The target here was proteasome assembly chaperone 3 from Neoheterodontei, a group of clams; chaperones of this family help build the proteasome. The binder was an antibody Fv, with a heavy chain, HC, and a light chain, LC. Nothing was tested at the bench: the structures were computed, and each effect was called from a structure prediction model's own score for the interface.

The target sequence: MAAPMKPQILCGPENFPVLTKQCAVEINTTRTELIVQTFQDRIFIIVTQFSKIGTLVSVTNDRLTDTSGAALSMASTNVLMGADEPITHVIARNLVTEVPLTKPILLSVALKDSSPKTVKTLAKILPSLL

The starting design, HC followed by LC: VH: EVQLQQSGAELVKPGASVKLSCTASGFTITDYIMHWVKQRPEQGLEWIGRINAQNGGTKYDPKFQGKATITADTSSNTAYLQLSSLTSEDTAVYYCARFPANGYWGQGTTLTVSS VL: DIVLTQSQKFMSTSVGDRVSVTCKASQNIYMVLAWYQQKPGQSPKALIYSATYRYSGVPDRFTGSGSGTDFTLTISNVQSEDLAEYFCQQSFDDPITFGGGTKLEIK

Numbering ran sequentially along each chain. In the starting model, the LC covered a greasy patch between a strand and the C-terminal helix of the target. Tyr30, Met31 and Val32 of CDR-L1 lay there, against target Cys23, Val25, Thr121 and Ile125, with Phe92 of CDR-L3 alongside. LC Asp93 formed a salt bridge with target Lys124. The HC held the edges: Asp31, Ile33 and Gln54 met the loop around target Pro100 and Thr102, while Pro100 and Ala101 of CDR-H3 reached target Lys21, Ser128 and Leu130. This design was the first reference, and each variant was built on the reference of its moment.

The first variant put alanine in place of HC Thr30, lysine in place of HC Asn102, alanine in place of LC Tyr30 and arginine in place of LC Ser50. Thr30 had only grazed target Thr102, Asn102 had touched Leu19, Tyr30 had covered Val25, Thr121 and Ile125, and Ser50 had sat lightly near Ser128. This variant was predicted to bind the target less tightly than the reference, which therefore stood. The pose shifted. Ala30 of the LC kept only a slight touch on Thr121, while Arg50 gained a hydrogen bond to Ser128. Lys102 ended up near target Lys21, where two positive charges probably repelled each other, though four substitutions together leave the blame open.

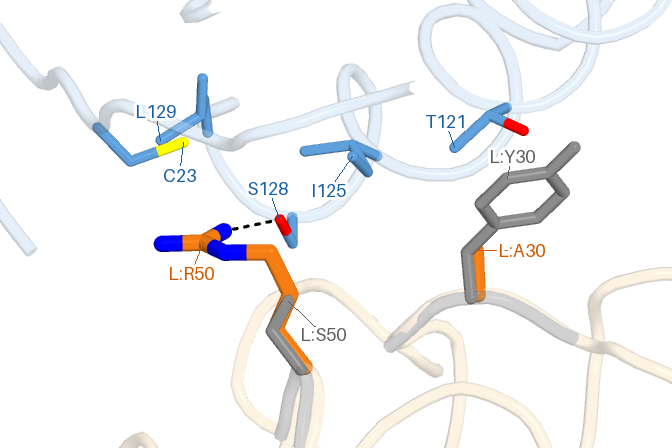
Close-up of arginine in place of LC Ser50 and alanine in place of LC Tyr30, with the old side chains gray, the new ones orange and target Cys23, Thr121, Ile125, Ser128 and Leu129 blue; the old binder is laid onto the new pose. These views use one predicted model apiece and draw its polar contacts as dashes; the description keeps to bonds found in a majority of the models.

Next came a single substitution in CDR-L1, leucine in place of LC Val32, which had rested against target Ile125. Once leucine was introduced, the predicted interaction weakened greatly, and the reference stayed. The model could not place this variant reliably, so there were no new contacts to read. Leucine is only slightly larger and just as greasy; perhaps the space was tight.

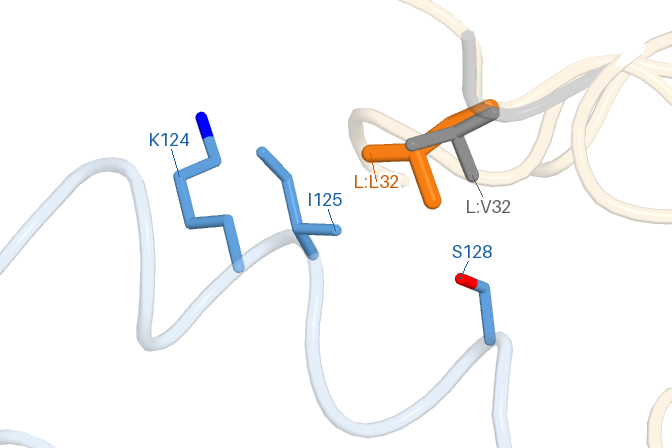
Close-up of leucine in place of LC Val32, near target Lys124, Ile125 and Ser128, with the variant laid onto the earlier design's pose.

Another variant combined threonine in place of HC Asp31, glycine in place of HC Ala101, valine in place of LC Tyr53 and serine in place of LC Asp93. Asp31 had made a backbone hydrogen bond to target Thr102, Ala101 had paired backbones with Leu130, Tyr53 had covered Gln22 and Cys23, and Asp93 had held Lys124. Regarding the target, this variant was predicted to be about as good a binder as the reference, which was kept. Thr31 still met Thr102, but the other three contacts faded or vanished. The lost contacts don't explain the tie; effects may have offset one another.

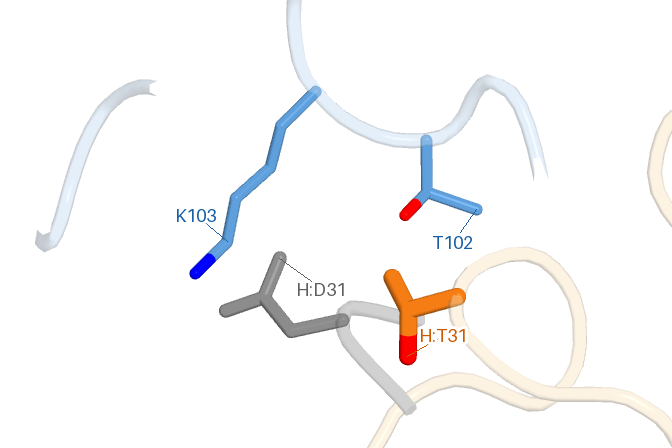
Close-up of threonine in place of HC Asp31, with target Thr102 and Lys103.

In CDR-H2, phenylalanine was then tried in place of HC Asn52, which had only skimmed target Pro100 and Thr102. The variant was predicted to bind about as tightly as the reference, so nothing was carried forward. Phe52 lay firmly against both residues. A greasy ring suits a proline, yet the added contact brought no clear predicted gain.

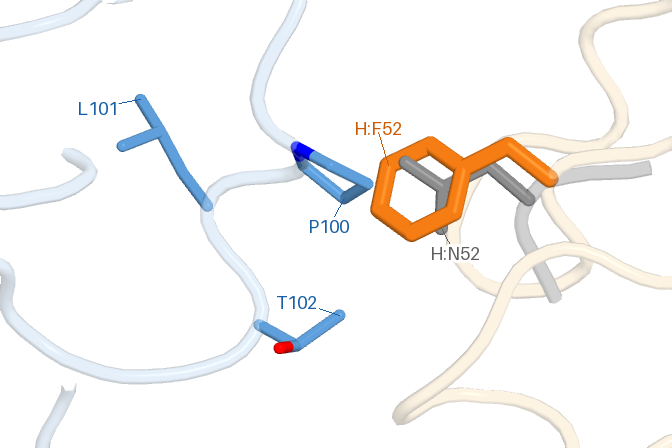
Close-up of phenylalanine in place of HC Asn52, with target Pro100, Leu101 and Thr102.

In CDR-L2, glutamine took the place of LC Tyr53, whose ring had covered target Gln22 and Cys23. Once glutamine was introduced, the predicted interaction strengthened, and this variant became the new reference. Gln53 only brushed Gln22, so the contacts don't explain the gain. One possibility is that a polar side chain sat more comfortably at this thinly covered edge.

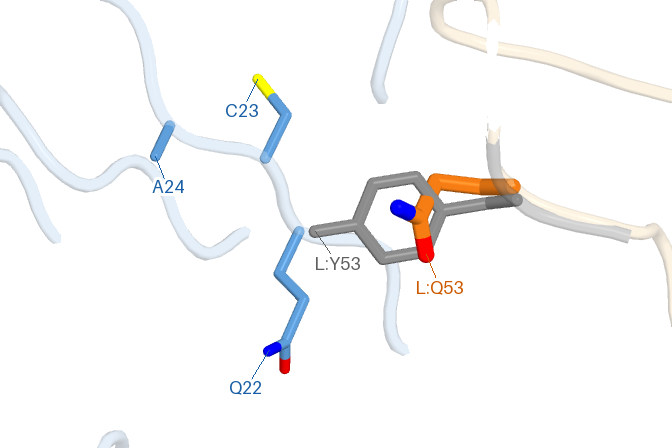
Close-up of glutamine in place of LC Tyr53, with target Gln22, Cys23 and Ala24.

On that reference, four substitutions arrived together: aspartate in place of HC Asn55, isoleucine in place of LC Met31, leucine in place of LC Tyr55 and valine in place of LC Phe92. Asn55 and Tyr55 had made only light contacts, with target Ser73 and Lys21. Met31 had spanned Cys23, Val25 and Ile125, and Phe92 had covered Lys124 and Ile125. Regarding the target, this variant was predicted to be a far worse binder than the reference, which stayed. Ile31 and Val92 both lost Ile125. Shorter side chains probably left that helix residue less covered, though the shares can't be separated.

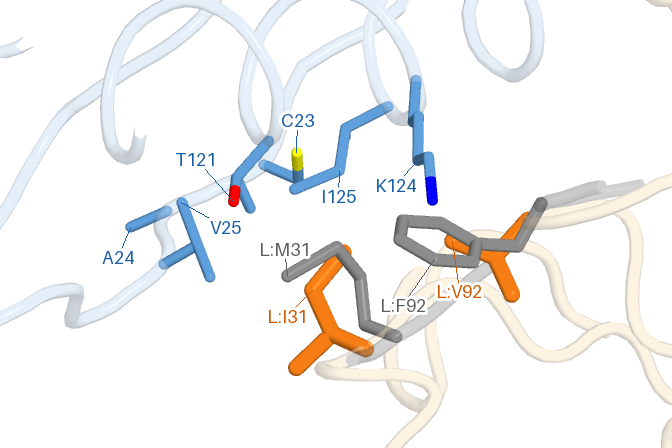
Close-up of isoleucine in place of LC Met31 and valine in place of LC Phe92, with target Cys23, Ala24, Val25, Thr121, Lys124 and Ile125.

Leucine in place of LC Tyr30 came alone. That tyrosine had touched target Val25, Thr121 and Ile125 at once. The variant was predicted to bind far less tightly than the reference, which was retained. Leu30 held on to Ile125 only, and neighboring Met31 and Phe92 each lost a contact too. Greasiness alone was apparently not enough; the broad aromatic ring seemed to matter.

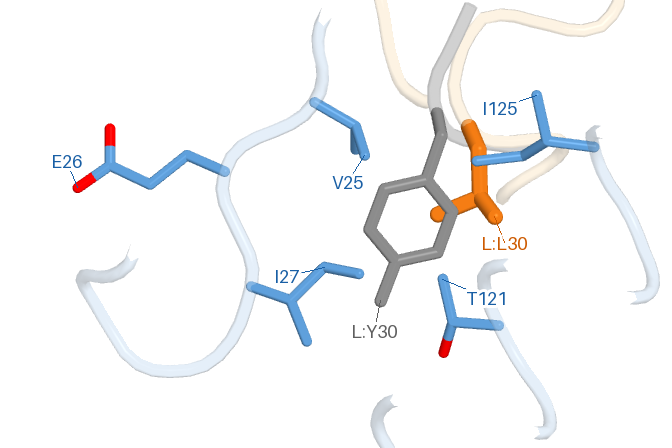
Close-up of leucine in place of LC Tyr30, with target Val25, Glu26, Ile27, Thr121 and Ile125.

The same position returned with isoleucine in place of LC Tyr30, joined by proline in place of LC Ser50, proline in place of LC Gln53 and methionine in place of LC Tyr55. Tyr30 was the main contact among them; the other three only grazed the target. Once these were introduced, the predicted interaction weakened greatly, leaving the reference in place. No reliable pose emerged. Loss of the Tyr30 ring may have contributed, but two new prolines could also have stiffened CDR-L2.

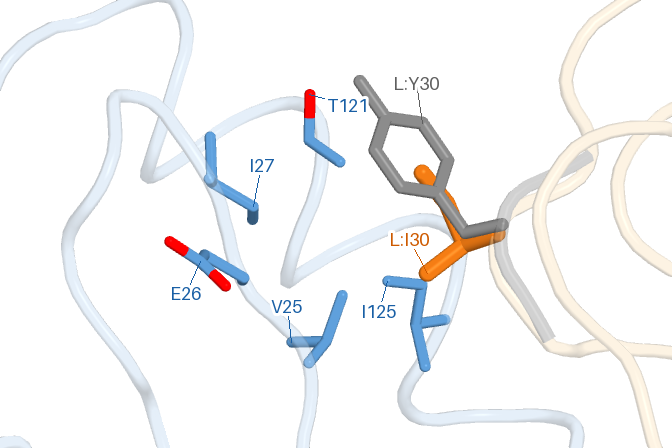
Close-up of isoleucine in place of LC Tyr30, near target Val25, Glu26, Ile27, Thr121 and Ile125, with the variant laid onto the earlier design's pose.

HC Asn52, still lightly touching target Pro100, Leu101 and Thr102, was next replaced by methionine. Regarding the target, this variant was predicted to be about as good a binder as the reference, which did not change. The pose shifted: Met52 settled against Glu98 and Pro100, HC Arg50 formed a salt bridge with Glu98, and HC Gln54 bonded to Ser73. HC Ile33 lost Pro100, however, and HC Pro100 lost its backbone hydrogen bond to Lys21. Gains and losses plausibly balanced.

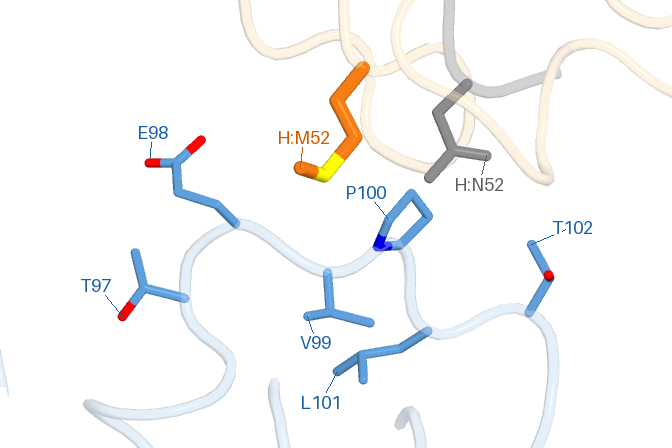
Close-up of methionine in place of HC Asn52, with target Thr97, Glu98, Val99, Pro100, Leu101 and Thr102.

In CDR-H3, serine took the place of HC Ala101, which had paired backbones with target Leu130. The variant was predicted to bind about as tightly as the reference, so the reference remained. The backbone pairing survived, and the serine side chain added a hydrogen bond to the backbone of Leu130. That extra bond may have been offset by the cost of stripping water from polar groups.

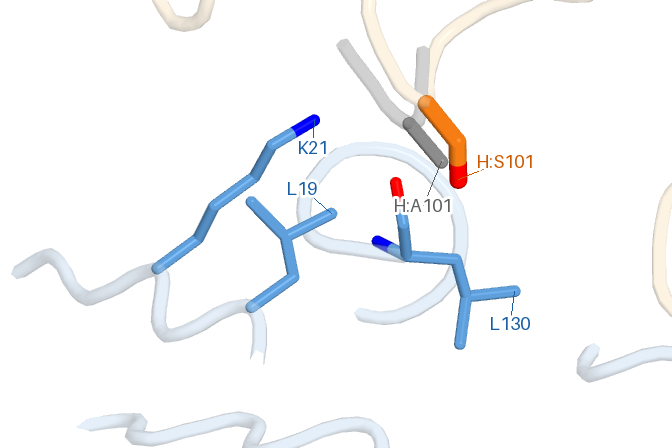
Close-up of serine in place of HC Ala101, with target Leu19, Lys21 and Leu130.

A broader variant carried arginine in place of HC Thr30, phenylalanine in place of both HC Asp31 and HC Ile33, and alanine in place of LC Val32. Thr30 had skimmed target Thr102, Asp31 had bonded to it through its backbone, Ile33 had touched Pro100, and Val32 had rested on Ile125 and Ser128. Once these were introduced, the predicted interaction weakened greatly, and the reference held. Phe31 kept the backbone bond and Phe33 kept Pro100, but Ala32 lost steady contact and LC Met31 let go of Ile125. The small alanine probably left a gap there, though the HC changes may have contributed.

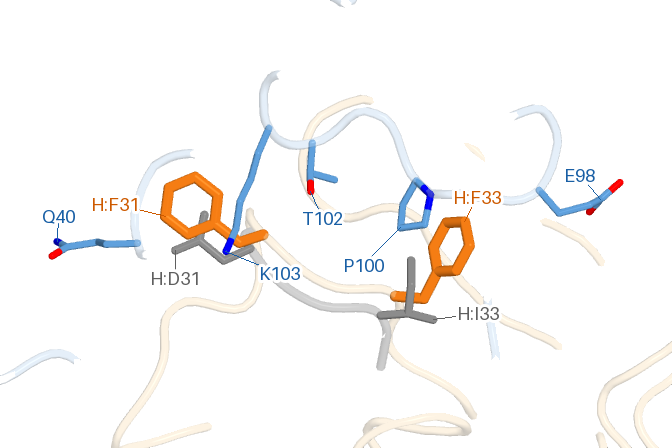
Close-up of phenylalanine in place of HC Asp31 and HC Ile33, with target Gln40, Glu98, Pro100, Thr102 and Lys103.

Then came histidine in place of HC Pro100, arginine in place of HC Asn102, phenylalanine in place of LC Met31 and tyrosine in place of LC Ser50. Pro100 had touched target Ser128 and Leu130 and bonded to Lys21 through its backbone; Asn102 had met Leu19, Met31 had spanned Cys23, Val25 and Ile125, and Ser50 had sat lightly by Ser128. Regarding the target, this variant was predicted to be a far worse binder than the reference, which was kept. It had no dependable pose. Bulkier side chains at several central positions may have crowded the interface, but no single one can be blamed.

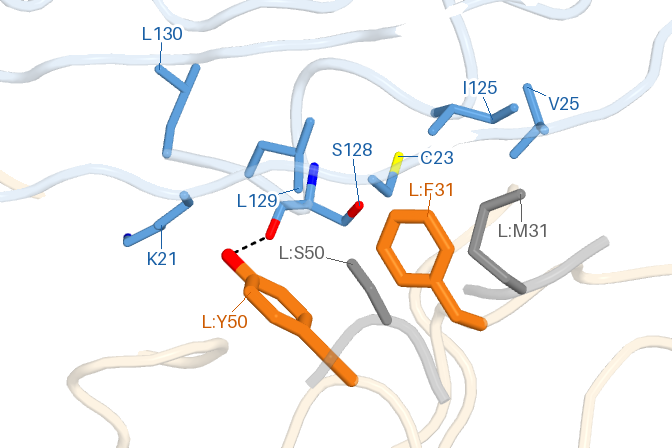
Close-up of phenylalanine in place of LC Met31 and tyrosine in place of LC Ser50, near target Lys21, Cys23, Val25, Ile125, Ser128, Leu129 and Leu130.

Tryptophan in place of LC Ser50 tested that CDR-L2 position by itself; the serine had only grazed target Cys23, Ser128 and Leu129. The variant was predicted to bind far less tightly than the reference, which stood. Yet Trp50 touched much more, from Cys23 and Val25 to Ile125 and Leu129, and bonded to Ser128. Meanwhile LC Met31 lost Cys23 and Val25. The large ring probably took space that its neighbor had been using.

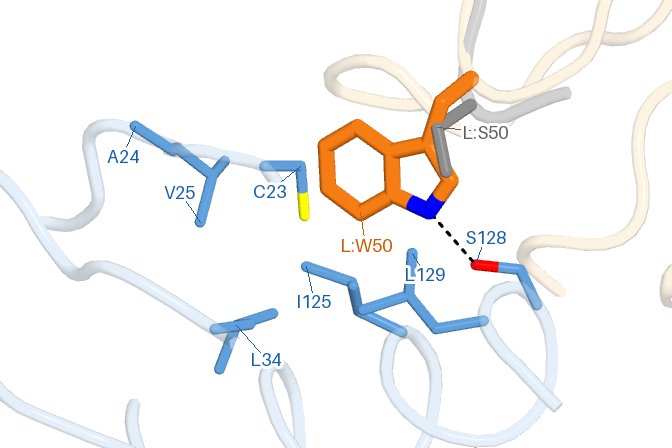
Close-up of tryptophan in place of LC Ser50, with target Cys23, Ala24, Val25, Leu34, Ile125, Ser128 and Leu129.

Methionine in place of HC Asn52 came back, now with valine in place of HC Gln54, glutamate in place of LC Asp93 and tyrosine in place of LC Asp94. Asn52 had been a light contact, Gln54 had leaned on target Thr102, Asp93 had held Lys124, and Asp94 had touched nothing steadily. Once these were introduced, the predicted interaction strengthened, and all four were carried into a new reference. Met52 met Glu98 and Pro100, Val54 covered Pro100 and Thr102, Glu93 kept the salt bridge, and Tyr94 both touched and hydrogen-bonded to Glu98. HC Arg50 paired with Glu98 as well. Greasy contacts by the proline and polar ones by the glutamate probably helped together; methionine alone had only tied.

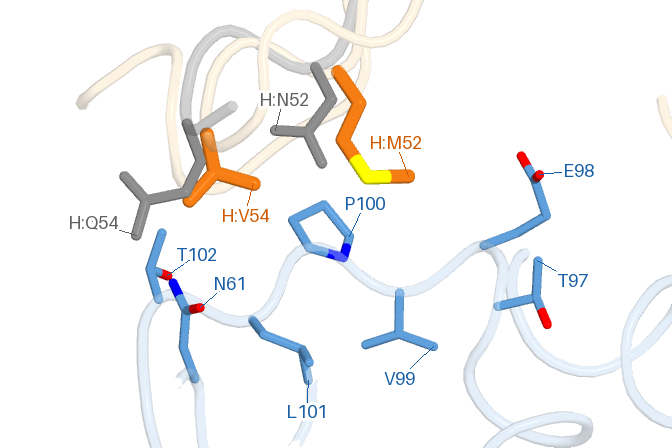
Close-up of valine in place of HC Gln54 and methionine in place of HC Asn52, with target Asn61, Thr97, Glu98, Val99, Pro100, Leu101 and Thr102; the old binder is laid onto the new pose.

Against this reference, glycine replaced HC Pro100, tyrosine replaced LC Gln53, glutamine replaced LC Tyr55 and leucine replaced LC Tyr94. Pro100 had covered target Pro127 and Ser128, and Tyr94 had engaged Glu98; Gln53 and Tyr55 had made no steady contact. Regarding the target, this variant was predicted to be a worse binder than the reference, which stayed. Tyr53 regained Gln22 and Cys23, but Gly100 made only faint contacts and Leu94 none. Leucine cannot hydrogen-bond to Glu98 through its side chain, a likely part of the loss.

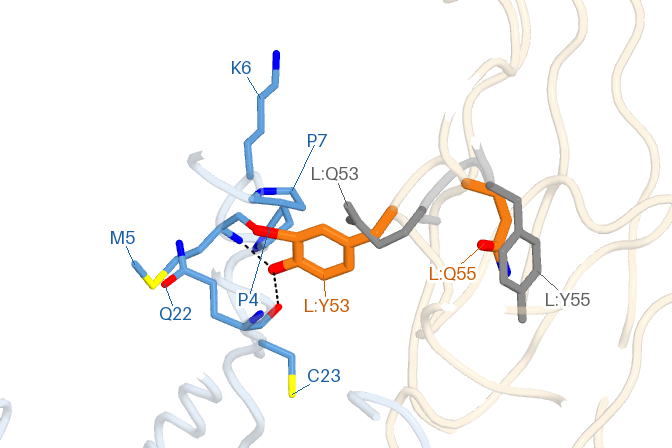
Close-up of tyrosine in place of LC Gln53 and glutamine in place of LC Tyr55, with target Pro4, Met5, Lys6, Pro7, Gln22 and Cys23.

Asparagine was also tried in place of HC Ala101, which now only brushed target Leu130. The variant was predicted to bind about as tightly as the reference, and the reference was left alone. Asn101 lay against Leu130 and its side chain bonded to that residue's backbone. As with serine here, an extra polar bond brought no clear predicted benefit.

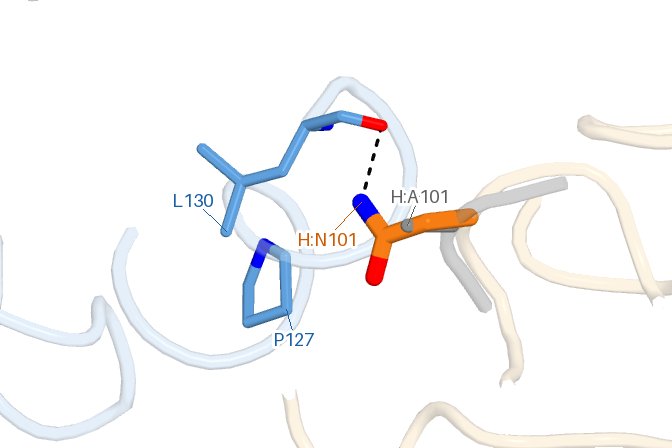
Close-up of asparagine in place of HC Ala101, with target Pro127 and Leu130.

The overall best was therefore the reference with methionine at HC 52, valine at HC 54, glutamine at LC 53, glutamate at LC 93 and tyrosine at LC 94. It was predicted to bind far better than the starting design.

The final design, HC followed by LC: VH: EVQLQQSGAELVKPGASVKLSCTASGFTITDYIMHWVKQRPEQGLEWIGRIMAVNGGTKYDPKFQGKATITADTSSNTAYLQLSSLTSEDTAVYYCARFPANGYWGQGTTLTVSS VL: DIVLTQSQKFMSTSVGDRVSVTCKASQNIYMVLAWYQQKPGQSPKALIYSATQRYSGVPDRFTGSGSGTDFTLTISNVQSEDLAEYFCQQSFEYPITFGGGTKLEIK

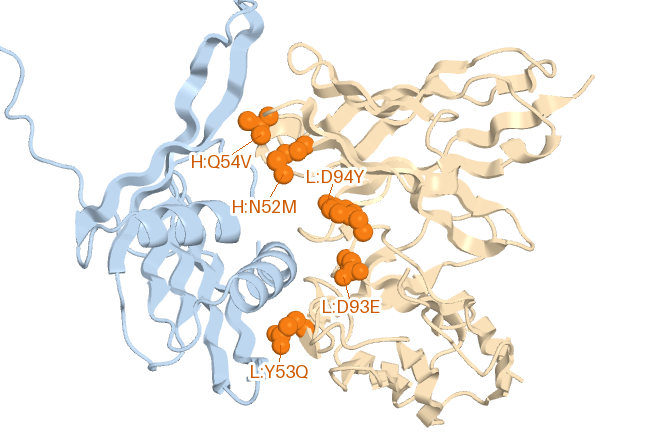
The whole final complex, with the target pale blue, the binder pale orange and the side chains that differ from the start shown as orange spheres.

So what did the predictions favor for this target? At its center, they favored an aromatic tyrosine at LC 30 over target Val25, Thr121 and Ile125; leucine alone was costly, and alanine and isoleucine appeared only in losing combinations. They favored valine at LC 32, where leucine alone was also costly. Met31 and Phe92 of the LC looked worth keeping, though their replacements were never tested alone. At LC 50 they favored a small serine, since tryptophan lost badly despite touching more.

Around the rim, the loop at target Glu98 and Pro100 seemed to suit greasy side chains at HC 52 and 54 and a tyrosine at LC 94, but that evidence came from combinations. An acid at LC 93 matched target Lys124, yet serine there sat in a variant that tied, so the salt bridge may not be essential. Glutamine at LC 53 was favored over tyrosine, for reasons the contacts don't show. HC 101 tolerated serine and asparagine without gain. Extra positive charge near target Lys21 looked unwise, though it was never isolated. Above all, more contact did not reliably mean better predicted binding: what a new side chain displaced mattered too.